A binder at this site has to settle on a mostly helical surface where hydrophobic side chains lie among many carboxylates. Covering the first without stranding the second away from water is the chemical problem. The target is a carrier domain-containing protein from Actinomycetes, possibly a single domain of it, and the binder is a nanobody. Nothing here is measured: both the structures and the binding outcomes are computed predictions.

Target sequence: MSDRKTQADIEDDLRKVIAEIFPHQQVELTSATPLFNGGLSLNSTQMIELTLAFETFYDIELEPELLTTENFATLGSLSELLEELLDDEVSPV

Starting nanobody: EVQLVESGGGLVQAGGSLRLSCVASGITEGLKGMAWYRQPPGNERDWVATIRRSREVYADSVKGRFTVSRDNAKNTLYLQMNSLEPEDTATYYCWDLKRLIWGQGTLVTVSS

This is the structural model for those sequences.
């Protein structure tokens, strides 16, 4: 039985983390929900806050090169990145 | 059962300093990532600082004035607050990011 988290599992984890650190946000968080250009509308400080939170939650450390607008565009894109990073076979070519 | 207890809050004049402590009990594996938050009276809770491994990151409003640190042997998180301003008046909470657990808070009041 696989214990790997799927993208959907990671989106659920991130919803919990977001609810803890941004408890007054009432935006529905779907895969398509933007994180900083609309949707959640996080500013740069809040993006740092969220990044540190999920790095700790998963015990990972994102390389600075991965902190891109593409990876952080939506809940879905961030969750997809995290799914790749949590996989045993994460190795850039 | 893991519990976080903050201490060190109090009344201080503007320009003064305080050191807050957050002691974690019931932990068998040491502190992971920890953060300080604060809630000003009548306002929402604001992020202050996070410490994880060897990284310390601060909100812009406290950079250069506050320093977060920890002592894993004592399972204790610290916040050194210097050059305090009345706007720093808040209840300060520690937060265990891995376990999603909050402390009960310690009140800091900065008088002008």
């Amino acid at each position: 039985m696989s214990d790997r988290k799927t993208q959907a599992d990671i989106e659920d984890d991130l919803r919990k983390v977001i609810a803890e650190i941004f408890p007054h946000q009432q935006v529905e968080l779907t895969s398509a929900t933007p994180l900083f250009n609309g949707g959640l509308s996080l500013n740069s400080t809040q993006m740092i806050e969220l990044t540190l939170a999920f790095e700790t939650f998963y015990d990972i450390e994102l390389e600075p090169e991965l902190l891109t607008t593409e990876n952080f565009a939506t809940l879905g894109s961030l969750s997809e990145l995290l799914e790749e990073l949590l996989d045993d076979e994460v190795s850039p070519v | 059962e893991v519990q976080l207890v903050e201490s060190g809050g109090g009344l201080v004049q503007a320009g003064g300093s305080l050191r807050l402590s957050c002691v974690a009990s019931g932990i068998t594996e040491g502190l992971k990532g920890m953060a300080w938050y604060r809630q000003p009276p009548g306002n929402e809770r604001d992020w202050v600082a996070t410490i994880r491994r060897s990284r310390e990151v601060y909100a812009d409003s406290v950079k250069g004035r506050f320093t977060v640190s920890r002592d894993n042997a004592k399972n204790t998180l610290y916040l050194q607050m210097n050059s305090l301003e009345p706007e720093d008046t808040a209840t300060y909470y520690c937060w265990d990011l891995k376990r999603l657990i909050w402390g009960q808070g310690t009140l800091v009041t900065v008088s002008s």

Numbering runs sequentially along each chain and follows no antibody scheme. In the starting model, the nanobody's framework meets target E20, I21, H24, T45, E49 and L52. CDR2 reaches from target L52 to the acidic group of E55, D59 and E61, while CDR3 lies over E20, I21, A53, T56 and F57. Each trial mutates the nanobody and is compared with the baseline, the best design up to that point.

The first trial is R53→L in CDR2, where the arginine forms salt bridges with target D59 and E61. If this mutation is made, the nanobody is predicted to bind about equally well, and the baseline stays. The variant has no reliable pose to inspect. Since leucine cannot form salt bridges, these ones probably contribute little, as often happens when ion pairs compete with water.

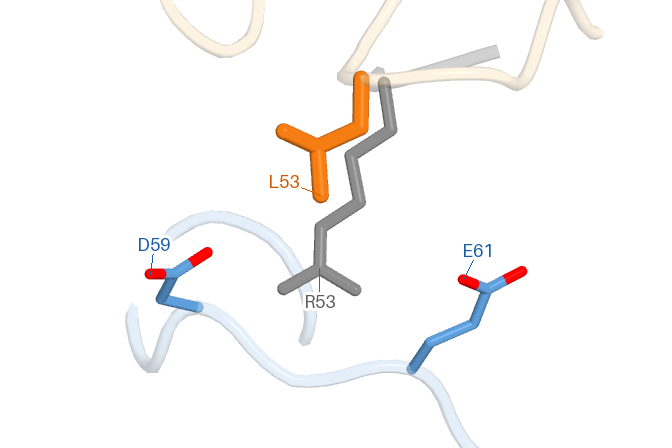
R53→L beside target D59 and E61, with the old side chain gray, the new one orange and target residues blue, as in all the close-ups. In every panel, a dashed line is a polar contact in that particular model; the discussion ignores those that don't recur across predictions.

L100→I alters a CDR3 leucine that rests against target F57. The variant's predicted binding underperforms the baseline, so leucine stays. The model cannot place this variant with confidence, but the two residues are isomers, which points to shape: isoleucine branches right next to the backbone, leucine one carbon farther out.

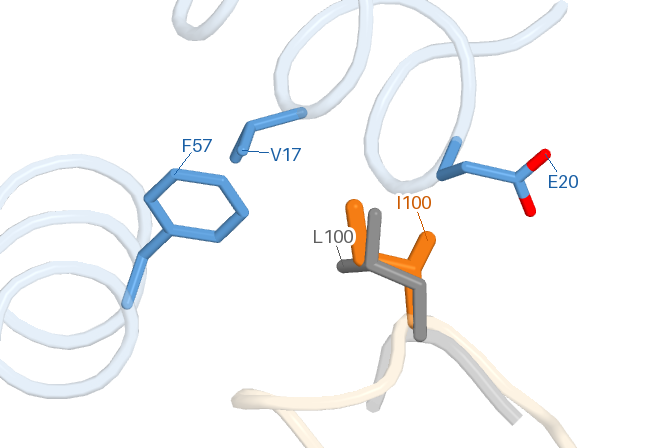
L100→I with target V17, E20 and F57.

Also in CDR3, L97→R replaces a leucine in contact with target A53 and T56. The computed outcome is a less stable complex, and the mutation is dropped. No dependable pose emerges. The target is acidic overall, but this spot is largely nonpolar and presumably suits a long, charged side chain poorly.

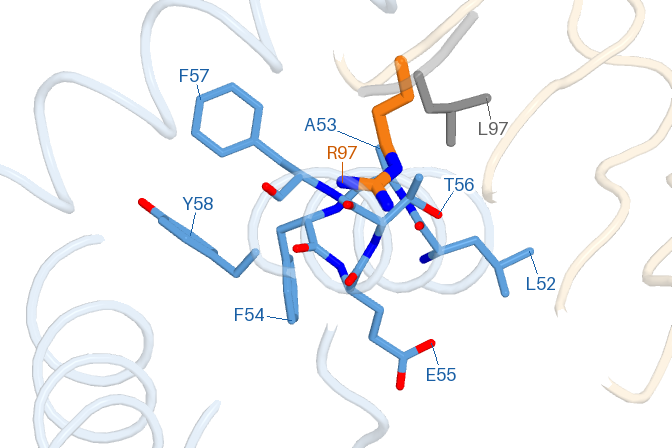
L97→R, laid onto the earlier design's pose, with target residues L52 through Y58.

R55→G removes the CDR2 side chain that pairs with target E55 and E61. With glycine introduced, predicted affinity holds steady, and the baseline is unchanged. Glycine makes no lasting contact, but its neighbours adjust. Nanobody S54 gains a hydrogen bond to E61, and nanobody R52 trades several contacts with E55 and T56 for a salt bridge to E55 and packing on L52. That rearrangement may make up for the missing arginine.

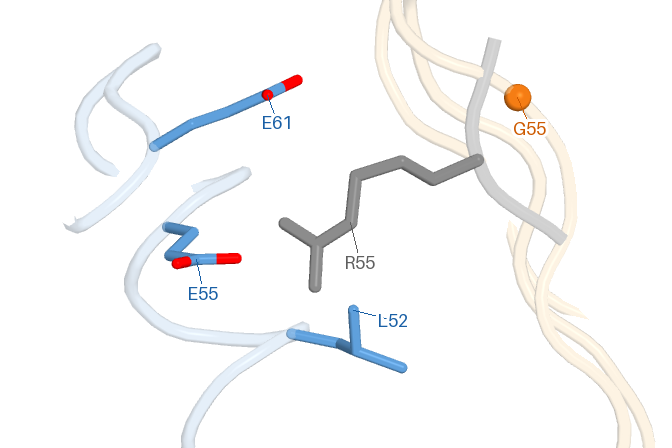
R55→G with target L52, E55 and E61.

T50→A shortens a CDR2 threonine that lies against target L52. If alanine takes its place, the nanobody is expected to bind worse, so threonine is kept. The pose is too uncertain to read, though a plausible explanation is that the smaller side chain leaves L52 less well covered.

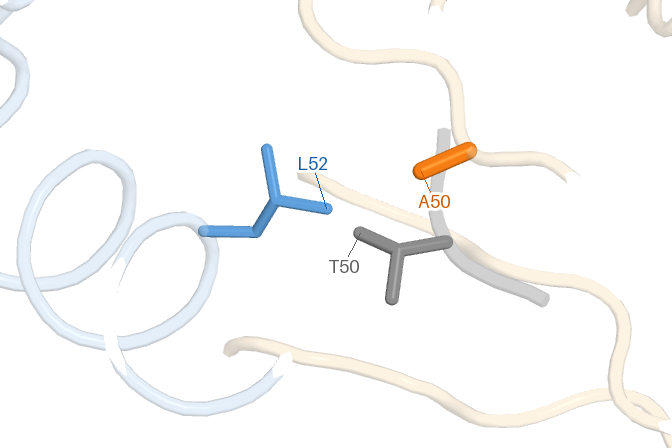
T50→A with target L52.

L97→V returns to the leucine over target A53 and T56. This variant's predicted binding outperforms the baseline, and it becomes the new baseline. Valine keeps T56 and contacts F57 in place of A53. Elsewhere, nanobody R52 gains a salt bridge to E55 and loses its hydrogen bond to T56, W47 leaves target T45, and T50 leaves L52. A compact hydrophobic residue may let the surfaces seat better, though with so many shifts the gain cannot be pinned on one contact.

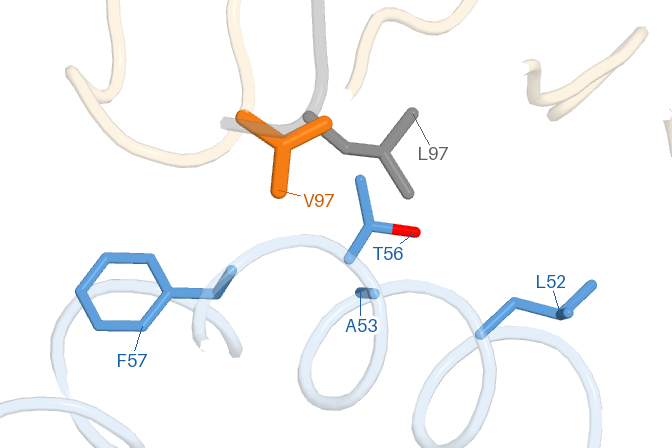
L97→V with target L52, A53, T56 and F57.

L100→I now comes up on the V97 baseline, where the leucine touches target K16, E20 and F57. The predicted outcome is again a destabilized complex, and leucine remains. Isoleucine reaches the same target residues, so the contacts alone do not explain the loss. Its early branch may fit less snugly or strain the loop.

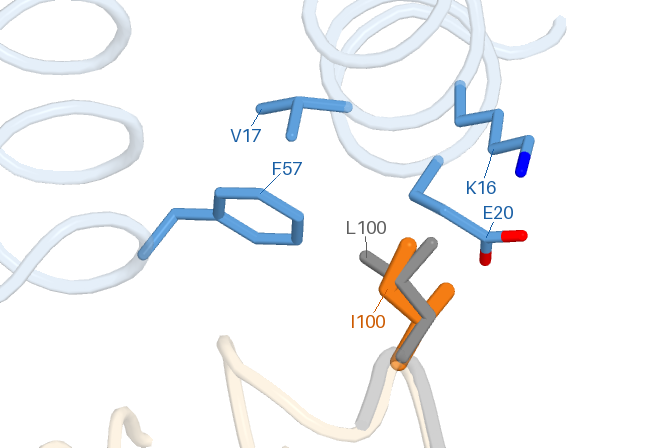
L100→I on the V97 baseline, with target K16, V17, E20 and F57.

G33→D puts a carboxylate in CDR1, at a glycine that only grazes target T56. With aspartate introduced, predicted affinity falls sharply, and the mutation is discarded. There is no trustworthy pose. Aspartate could crowd a tight space, bring unwelcome charge toward an acidic target, or disturb a backbone conformation that needs glycine, and this trial cannot separate those possibilities.

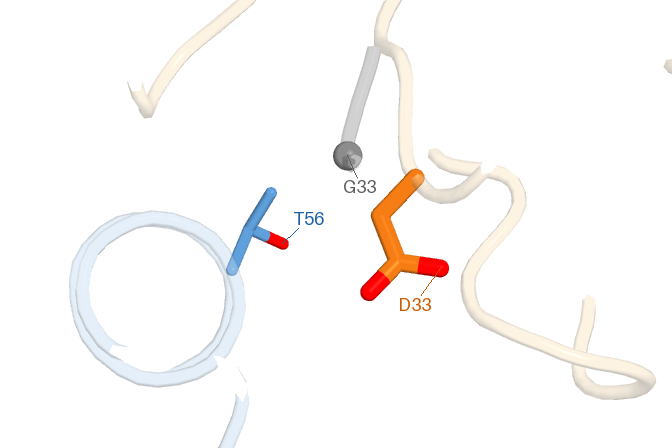
G33→D with target T56.

L100→A cuts the leucine lying against target K16, E20 and F57 back to a methyl group. If this is done, the nanobody is predicted to bind far worse, and the baseline stands. The variant yields no convincing pose. Alanine is probably too short to cover the F57 ring and the aliphatic stems of K16 and E20.

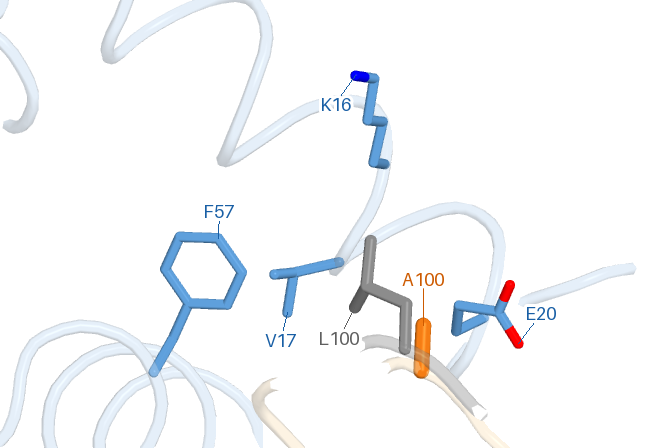
L100→A with target K16, V17, E20 and F57.

L100→T offers the same target patch a small, branched side chain with a hydroxyl. In the prediction, the variant underperforms the baseline by a wide margin and is set aside. Its placement is also uncertain. Threonine combines short reach with isoleucine's early branch and adds polarity, all of which could work against it here.

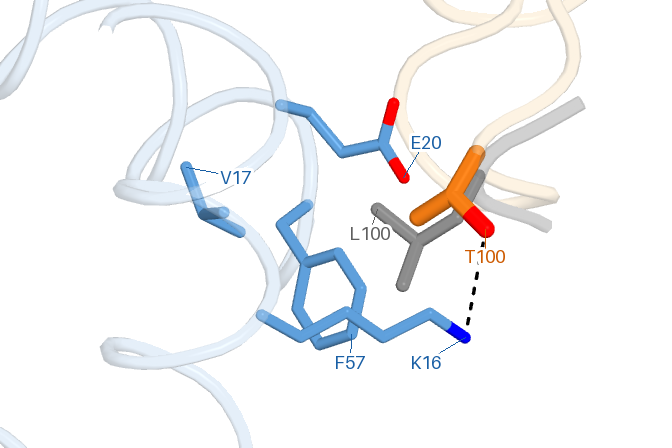
L100→T with target K16, V17, E20 and F57.

R52→F replaces a well-connected CDR2 arginine. It hydrogen-bonds to the backbone of target E55 and I60, packs against E55 and T56, and forms a salt bridge with E55. The computed outcome is a more stable complex, and F52 joins V97 in the baseline. The ring lies against E55, T56, D59, I60 and E61, while nanobody R53 gains a hydrogen bond to the D59 backbone. Even acidic residues have nonpolar carbons to pack on, and a rigid ring may cover them at less cost than fixing and desolvating an arginine.

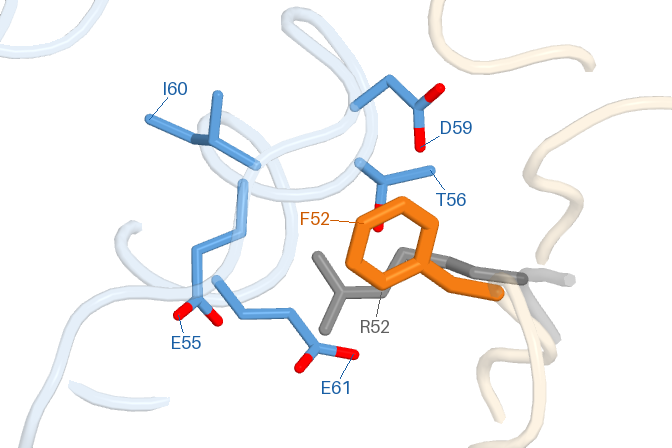
R52→F with target E55, T56, D59, I60 and E61.

R55→L changes an arginine that now forms a salt bridge with target E55 and leans on E61. With leucine introduced, predicted affinity falls, so arginine stays. Leucine only brushes E61, offering little in return for the lost ion pair. Glycine was tolerated here, but R52 was then present to pair with E55. With F52 in place, R55 may matter more, although the two trials differ in both substitution and background.

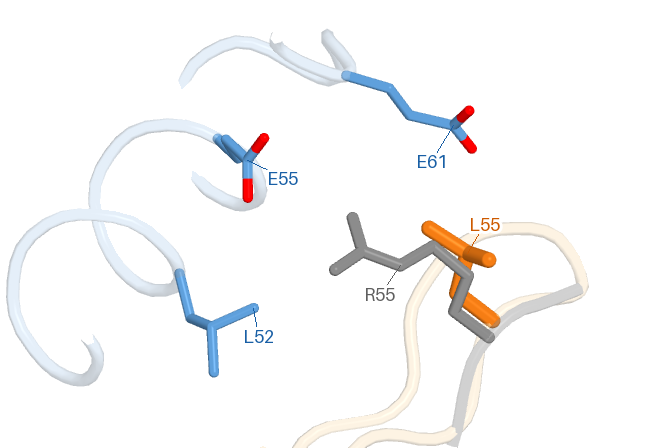
R55→L with target L52, E55 and E61.

T50→F enlarges a threonine that, in this baseline, makes only glancing contact with target T56. If the ring is added, the nanobody is predicted to bind far better, and F50 is carried forward. It packs across target L52, A53 and T56, apparently filling space that threonine left open, which also fits the loss with alanine. Nanobody R53 gains contact with I60 but loses its salt bridge to D59, and F52 leaves D59. Framework D46 also comes near the like charge of target E49. The added hydrophobic burial seems to outweigh these costs.

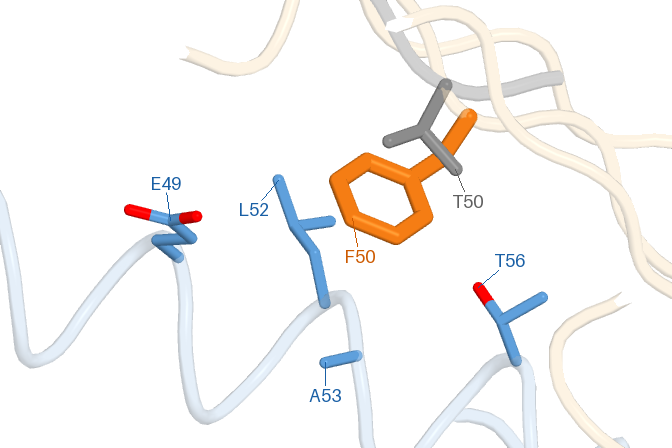
T50→F with target E49, L52, A53 and T56.

L100→F tries an aromatic ring where leucine currently contacts target K16 and F57. The variant's predicted binding parallels the baseline, which keeps its leucine. Phenylalanine adds V17 and E20 to those contacts, while nanobody W95 loses its packing on A53, so gain and loss may cancel. Both residues are large, hydrophobic and unbranched at the beta carbon, a combination that isoleucine, alanine and threonine all lack.

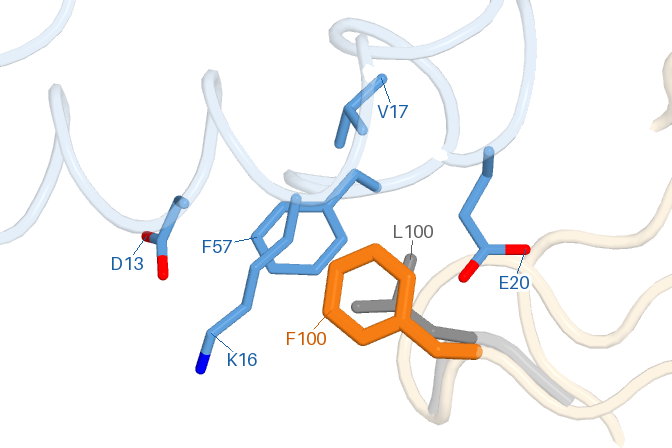
L100→F with target D13, K16, V17, E20 and F57.

I51→N makes a polar residue of a CDR2 isoleucine that scarcely reaches target T56. The predicted outcome leaves the complex about as stable as before, and the mutation is not adopted. Asparagine has no persistent contact with the target. Although it sits between F50 and F52, this side chain probably points away from the interface.

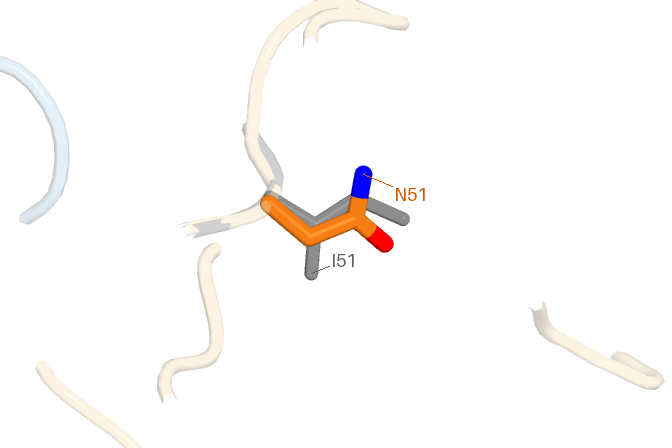
I51→N, with no target residue close enough to be drawn.

V57→I adds a carbon to the CDR2 valine resting on target L52. With isoleucine introduced, predicted affinity holds steady, and valine is retained. The L52 contact persists, while nanobody R53 loses its hydrogen bond to the D59 backbone. The extra carbon finds no new partner, suggesting that valine already covers what is within reach.

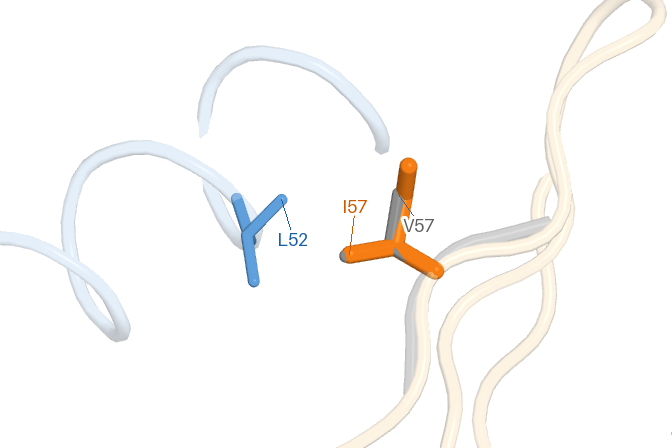
V57→I with target L52.

F52→Y adds a hydroxyl to the ring now lying on target E55 and T56. If this mutation is made, the nanobody is expected to bind equally well, so F52 stays. Tyrosine keeps the packing and adds a hydrogen bond to E55. That bond may only replace ones both groups already make with water, leaving the ring to do the work.

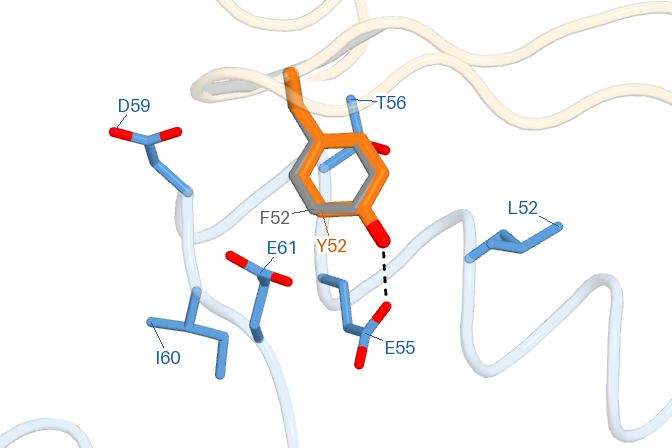
F52→Y with target L52, E55, T56, D59, I60 and E61.

V97→D puts an acid of similar size in place of the valine against target T56 and F57. The variant's predicted binding falls far below the baseline, and valine is kept. Aspartate touches A53, T56 and F57, and nanobody L100 gains V17, so contact is not what is lacking. The likely cost is burying a charge with no counter-charge, consistent with the earlier result for arginine here.

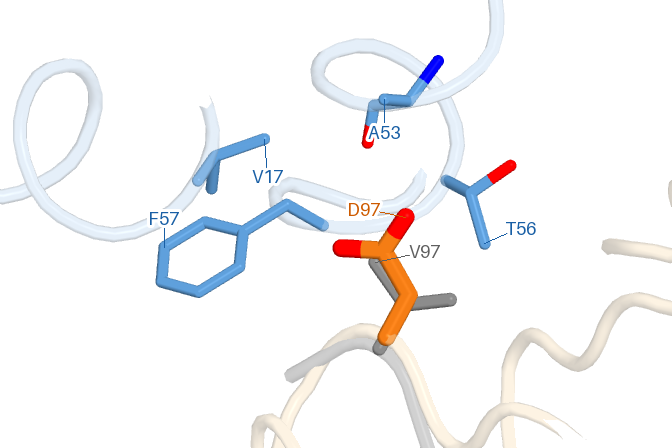
V97→D with target V17, A53, T56 and F57.

The best design overall is therefore T50→F + R52→F + L97→V. It is predicted to bind far better than the starting nanobody, and its interface is modelled with confidence.

Final nanobody: EVQLVESGGGLVQAGGSLRLSCVASGITEGLKGMAWYRQPPGNERDWVAFIFRSREVYADSVKGRFTVSRDNAKNTLYLQMNSLEPEDTATYYCWDVKRLIWGQGTLVTVSS

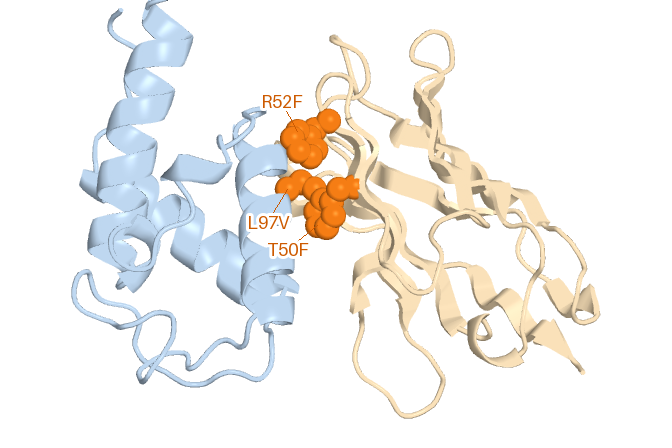
The whole final complex, with the target pale blue, the nanobody pale orange and the side chains that differ from the start as orange spheres.

For this target, the predictions favor well-fitted nonpolar side chains along the helical stretch from L52 to F57. Nanobody position 50 does best with phenylalanine across target L52, A53 and T56, and position 52 with phenylalanine or tyrosine on E55 and T56. Position 97 prefers compact valine against T56 and F57, and position 100 needs the reach of leucine or phenylalanine toward K16 and F57. Once position 52 is aromatic, R55 is worth keeping beside target E55 and E61. Positions 51, 53 and 57 tolerate the single substitutions tried there. Nanobody Y37 and W47 on target E49, W95 on E20, I21 and A53, and W102 on E20 also support the modelled interface, but none is tested by mutation.

The predictions argue against either charge at position 97, small or beta-branched residues at 100, alanine at 50 and aspartate in place of G33. Despite the target's acidity, they favor covering its nonpolar surface over collecting salt bridges and hydrogen bonds.